# Nanobody edits at the surface of a GDP-mannose pyrophosphatase

A phenylalanine on a β-strand marks this site on a Bacteroidota GDP-mannose pyrophosphatase, offering a nonpolar face on a surface rich in acidic loops. All structures and effects on binding described here are computed predictions, not measurements.

Target: MQKKWECLASETLADLKLFEARIDTLRNPKNGEEVKVTILTGNDSVNVLAITKKGTAVLVDNYRFGTASYLLELPGGMVDEGEDHQQAAKRELAEETGYSAKEWIYAGCVASNPVFMDSFVHHYLALGAAKTSGTDLDDAEDIEVREVPVEQVRKMLFNGEFMHPHTVSGVLRALEVLKPEK

Starting nanobody: EVQLVESGGGLVQPGGSLRLSCAASGFTFKYATMSWVRQAPGKGLEWIGRIIPGDITQYNPSLKSLVTISRDNSKNTLYLQMNSLRAEDTATYYCARGLSGGRRLPDLKRSSVAYWGQGTTVTVSS

Co-folded model of the target and the binder:
């Protein structure tokens, strides 16, 4: 039994290229008062823990404009318009790293930032990963590929060495899928 | 092989209700994002809404009180409940797998969607 926040109006504020900014007018179910909130509307994203037959994870060292720094992350990116998110995960792995994988397992999703974004991040585990092509990076990308033993990735997760929140959730969810029983 | 088959369309009077179904096969249904879109005669595609793994739903704001999306993962079936139907709701209704950002589909060509059903036609006529 969840109280519903009725959306009374929705108005586009700006097109920011990656996002549409809109203002929603909602009715608070507690007291009937109207509130205006900003929502950034955009596409979902994906990331993937791709594991080679040697037991290494394919990671990327990626420049992030928001923090103006390189972060060690799972490969991933935005889902293209009209694209299935599993197809997007395969495409991003190939484009950013040149790897492909034989088995793909969905590892769940999280909200991108539910405070003001309406998009989700879908996590994948990919098994039998191998480098099968060159990379295909945008002009705005500077990405270096690293293979890191999965056991080390587990240590990095719990030592706080991943700074991107969706890499944290993606690694956690994919490692849980990787070991479904004791 | 991915297959999506819509059913439940037909002729309905203004103010009536209709429930559309989409039978899905060839993939793990509960892990898919599933969408409903429609195309009125001579018009482009219009996004109705979607259901995301975990059964979170999102709707086109202009249709929010008129439609409900649900699914039954045990039957691999997606549903669209439509109420208070109007003549402008006359369209072919499609289910689709994997549409992301479905809220914004005004320029998406049908052929660019990864997997579509064949559609079911709803005619609202007085």

Numbering is sequential along each chain and follows no antibody scheme. Initially, the binder's CDR1 and CDR2 loops cover target Y106 and F120, while CDR3 runs along target D44 and E81–D84. Each trial modifies the template, the best design so far, and only favored edits are carried forward.

## Trial 1: I52M

The calculation disfavors I52M in CDR2. Isoleucine rests against target F120, whereas methionine yields no reliably placed complex. The longer, flexible chain may fit poorly beside the ring.

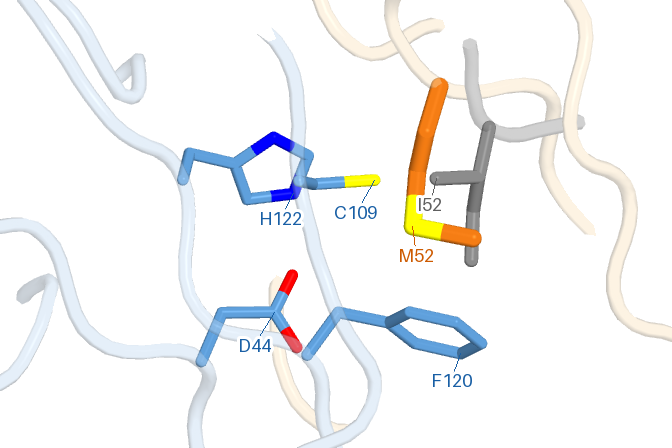
I52M near target F120 and H122, with the old side chain gray, the new one orange and target residues blue. Only one of the repeated predictions is pictured each time, with dashes for its possible hydrogen bonds; a bond that most other predictions lack is treated as absent in the text.

## Trial 2: L108F

L108F in CDR3 is neutral. Leucine lies against target E81, while phenylalanine finds no stable partner. Binder Y115 gains contact with target Q87, possibly offsetting the loss.

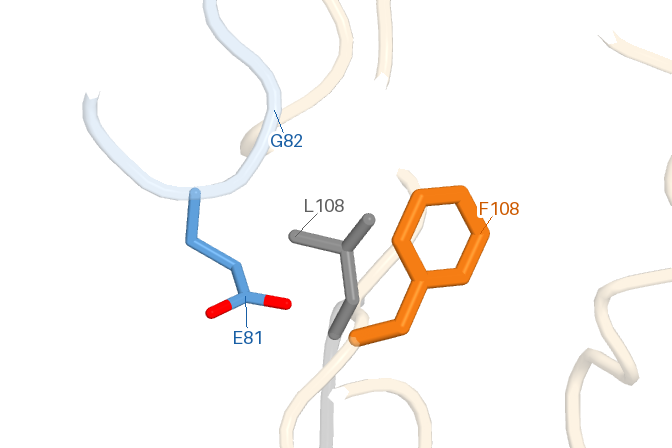
L108F with target E81 and G82.

## Trial 3: I52V and S112D

Together, I52V and S112D are favored and enter the template. Valine keeps the packing on target F120 with a smaller branched side chain. In CDR3, serine grazes target G82, and aspartate only brushes target E81–E83. Binder R97 gains a hydrogen bond to target Q86, and binder Y115 meets target D84. Neither edit can be credited separately.

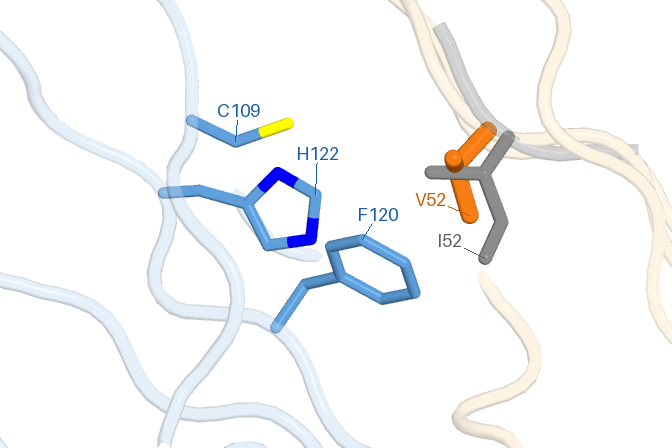
I52V with target C109, F120 and H122.

## Trial 4: G101Q and R104N

The CDR3 pair G101Q and R104N is strongly disfavored. Glycine skims target T41 and G42, whereas glutamine presses on target N43. Asparagine loses arginine's faint contact with target E20. The binder shifts and its R97 and L99 lose contacts, suggesting that the added bulk is hard to accommodate.

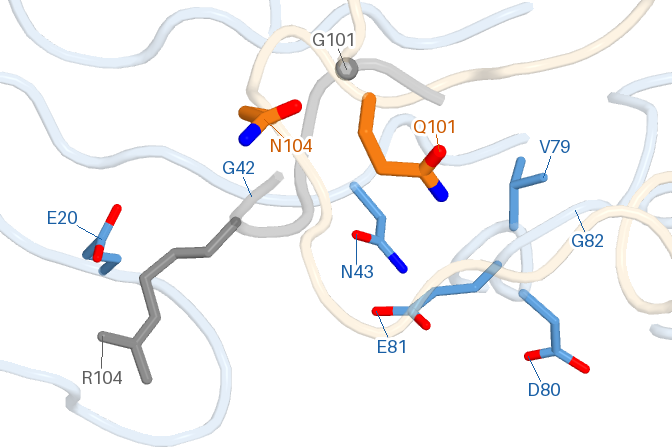
G101Q and R104N with target E20, G42 and N43.

## Trial 5: P53S

P53S in CDR2 is disfavored by the calculation. Both residues sit against target Y106, but the hydrogen bond from binder T33 to target H85 disappears. Proline's rigid, nonpolar ring probably suits the aromatic partner better than a hydroxyl does.

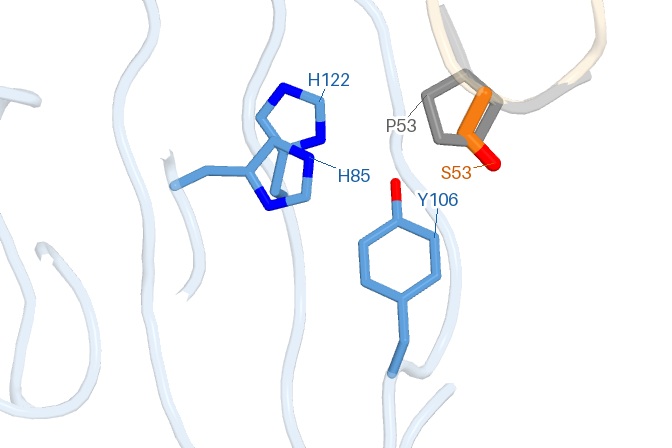
P53S with target H85, Y106 and H122.

## Trial 6: A114N

The calculation disfavors A114N in CDR3. Alanine forms a backbone-to-backbone hydrogen bond with target G82. Asparagine still bonds to that glycine and packs against it, but binder T33, R97 and L99 lose contacts, perhaps because the larger residue displaces the loop.

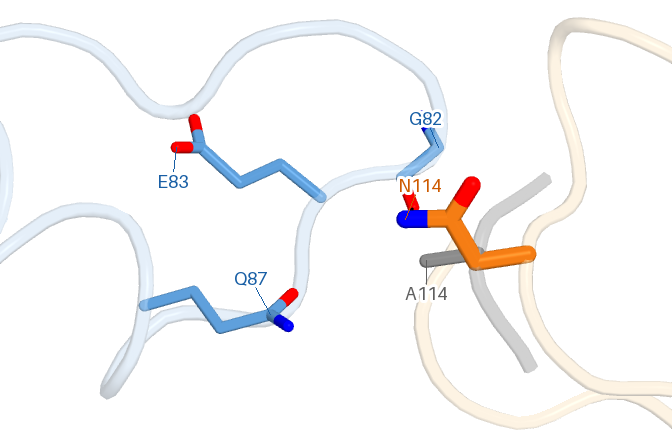
A114N with target G82, E83 and Q87.

## Trial 7: R97A and R104K

Combining R97A and R104K in CDR3 makes little difference. Alanine gives up a salt bridge to target D84 and a hydrogen bond to target Q86, while lysine trades a glancing contact with target E20 for one with T41. The salt bridge appears dispensable, although new contacts in CDR1 and CDR2 may compensate.

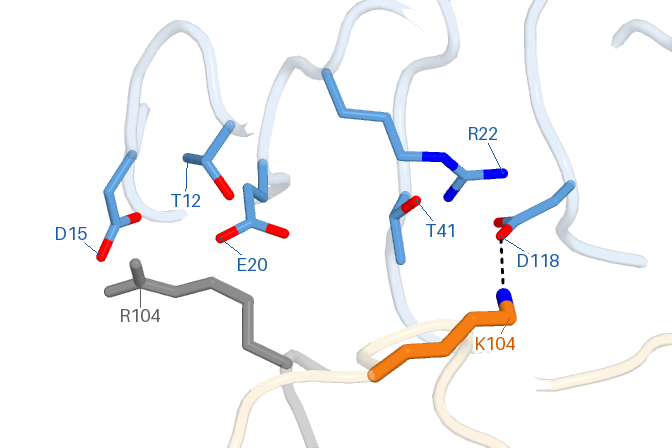
R104K with target E20, R22 and T41.

## Trial 8: V52I and V113F

V52I with V113F is disfavored. Binder position 52 still packs against target F120, and phenylalanine in CDR3, like valine, only grazes target G82. Both edits add bulk without adding a partner, and either could be responsible.

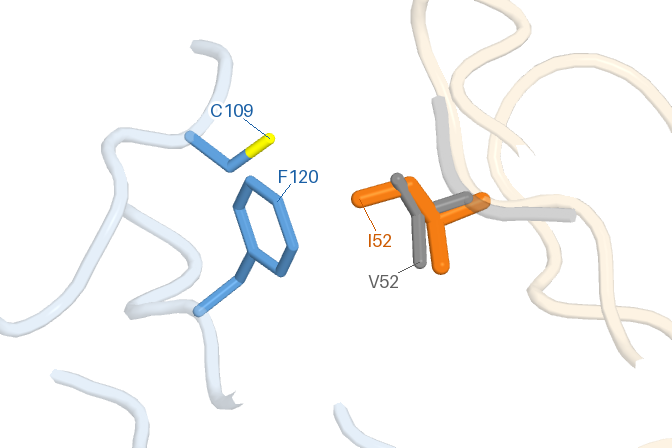
V52I with target C109 and F120.

## Trial 9: V52I and V113L

Paired with V113L, V52I is again disfavored. The edited positions keep their partners, but binder L99 leaves target G82 and binder S100 loses a hydrogen bond to target D44. The shared isoleucine may carry the cost, though both trials also remove binder V113.

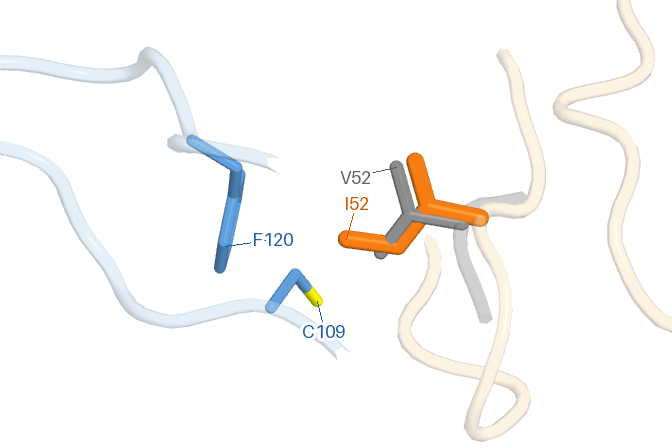
V52I beside target C109 and F120.

## Trial 10: D107K and V113G

D107K and V113G, both in CDR3, are strongly disfavored together. Binder position 107 has no lasting target contact before or after. Glycine skims target G82–D84 and Q87, where valine skims only G82. These contacts explain little; charge reversal or added flexibility may disturb the loop.

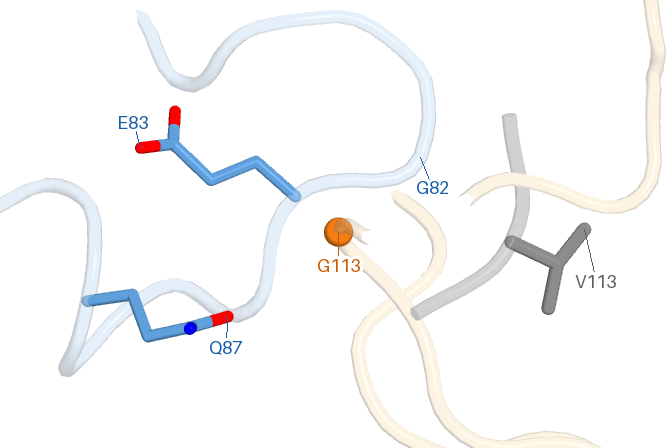
V113G with target G82, E83 and Q87, the old binder overlaid on the new pose.

## Trial 11: D112L

D112L leaves the prediction essentially unchanged. Aspartate brushes target E81–E83, and leucine brushes target E81 and G82. The charge seems unnecessary, which points indirectly to I52V as the useful edit in trial 3.

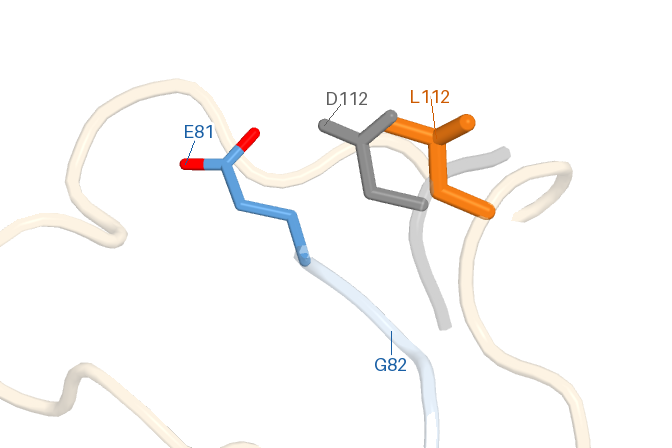
D112L with target E81 and G82.

## Trial 12: G102N

G102N in CDR3 is neither favored nor disfavored. Glycine has no stable partner, while asparagine packs and hydrogen-bonds with target D118. Binder T33 and R97 lose hydrogen bonds, so the changes may cancel.

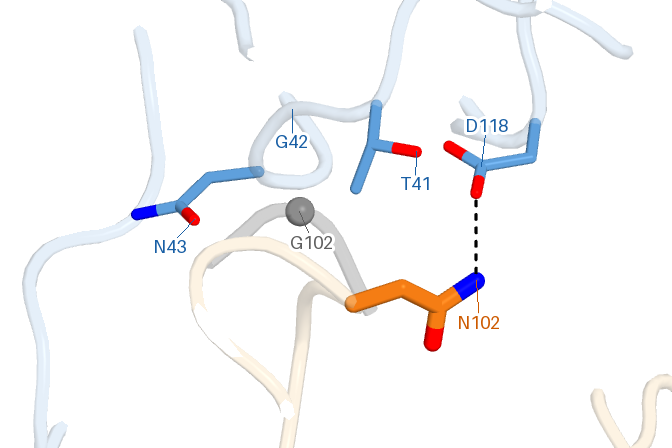
G102N with target G42, N43 and D118.

## Trial 13: R104N

On its own, R104N is neutral. The position surrenders only a marginal contact with target E20. This implicates G101Q, alone or in combination, in the large penalty of trial 4.

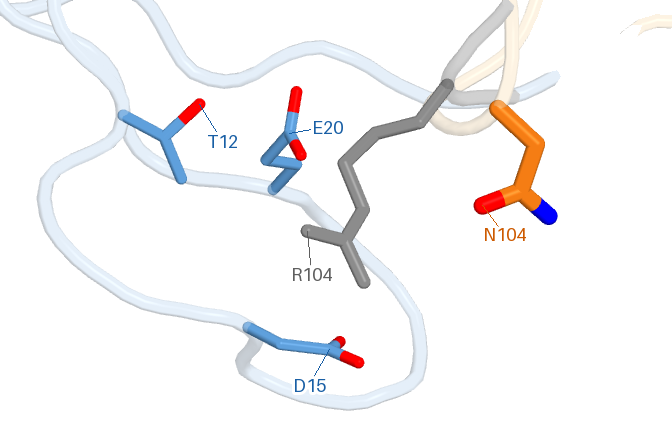
R104N with target T12, D15 and E20.

## Trial 14: V113Y

V113Y is strongly disfavored by the calculation. Both residues hardly reach target G82, but binder T33 and R97 lose contacts, and binder D112 approaches the like-charged target E81. Since every design replacing V113 fares worse, valine may support the shape of CDR3.

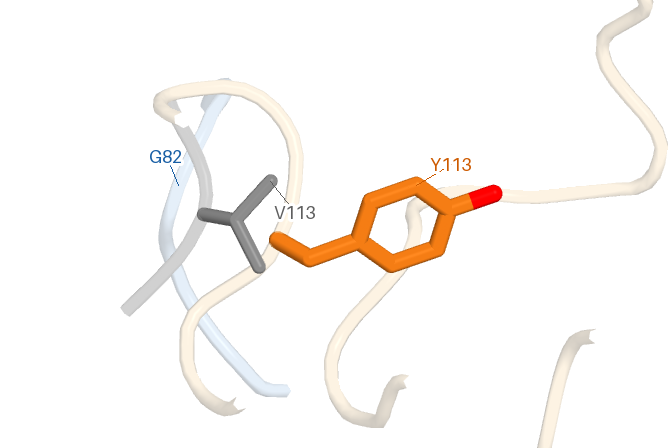
V113Y with target G82.

## Trial 15: P106R

P106R in CDR3 is favored and joins the template. Proline makes no persistent contact, whereas arginine hydrogen-bonds to target T12 and forms a salt bridge with target E20. Binder R104 also pairs with target E81. A long, positive side chain plausibly suits this acidic patch, outweighing contacts lost by binder R97 and L99.

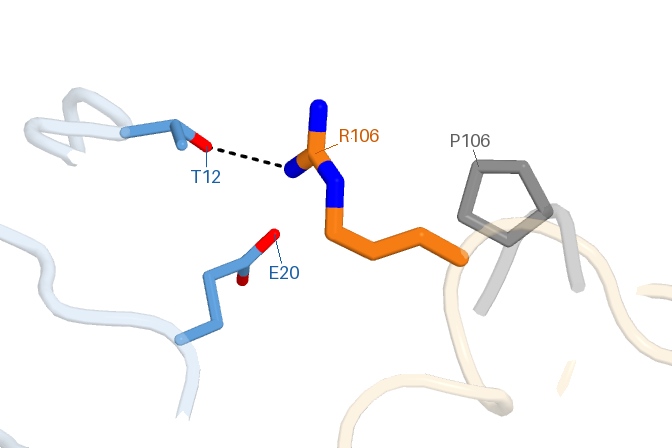
P106R with target T12 and E20.

## Trial 16: S100G

In CDR3, S100G is disfavored. The backbone hydrogen bond with target D44 survives, but serine's packing against target D44 and V79 is gone. Even this small side chain apparently fills useful space, and glycine may also loosen the loop.

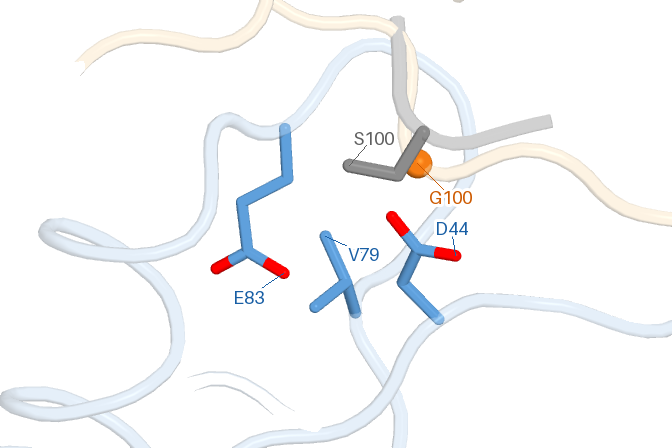
S100G with target D44, V79 and E83.

## Trial 17: Y31D

Y31D in CDR1 is favored by the calculation and is retained. Aspartate keeps tyrosine's contact with target Y106, and its backbone hydrogen-bonds to target H85. Binder P53 gains packing on target H122, as does binder P61 on target R22. The smaller residue may let the binder settle closer, but the H85 bond also appears with tyrosine in neutral trials and is an incomplete explanation.

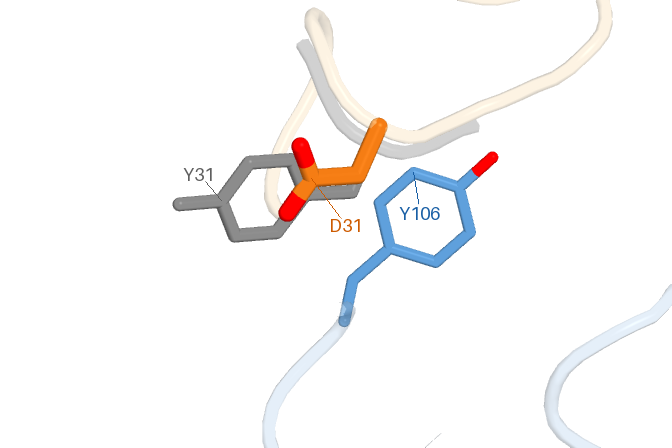
Y31D with target Y106.

## Trial 18: R106G and D112P

The combination of R106G and D112P is disfavored. Glycine loses arginine's bonds to target T12 and E20. Proline, which lacks an amide hydrogen, loses the packing on target E81 and the backbone bond with target G82 that aspartate makes in this template. Either loss could account for the outcome.

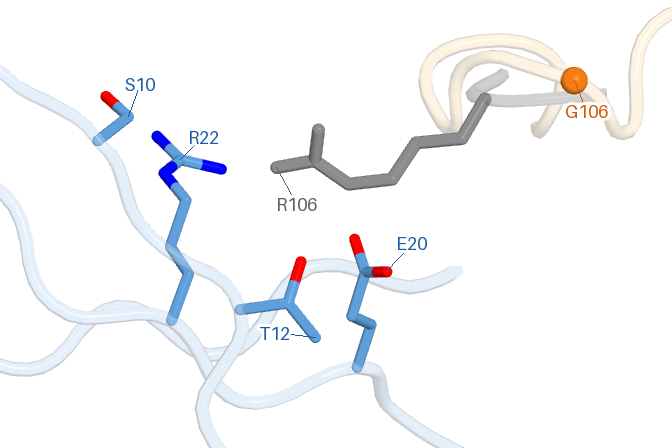
R106G with target T12, E20 and R22.

## The resulting design

The best design comes from trial 17 and carries Y31D, I52V, P106R and S112D. The calculation strongly favors it over the start and predicts its interface with confidence.

Final nanobody: EVQLVESGGGLVQPGGSLRLSCAASGFTFKDATMSWVRQAPGKGLEWIGRIVPGDITQYNPSLKSLVTISRDNSKNTLYLQMNSLRAEDTATYYCARGLSGGRRLRDLKRSDVAYWGQGTTVTVSS

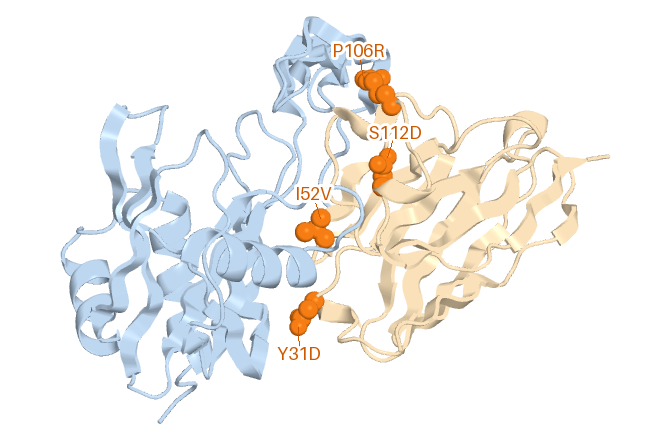
The final complex, with the target pale blue, the binder pale orange and side chains that differ from the start as orange spheres.

## What the predictions favor at this site

Against the target's aromatic strands, the predictions favor compact nonpolar side chains: binder V52 and I56 cover target F120, and binder P53 meets target Y106 and H122. Nearby, aspartate is preferred to tyrosine at binder position 31.

The acidic surface suits well-placed arginines. Binder R106, paired with target E20, has the most direct support. Binder R50 and R103 bridge to target D44 and D15, respectively, but remain untested, while the arginines at binder positions 97 and 104 appear replaceable in the template where they are tried.

Along the target's loops, CDR3 relies on backbone hydrogen bonds, joining binder S100, G102 and D112 to target D44, G42 and G82, respectively. Here the predictions favor keeping the binder's small S100, G101 and A114 and its branched V113. They argue against longer side chains at binder position 52, serine at 53, glycine at 100, and added bulk at 101, 113 or 114.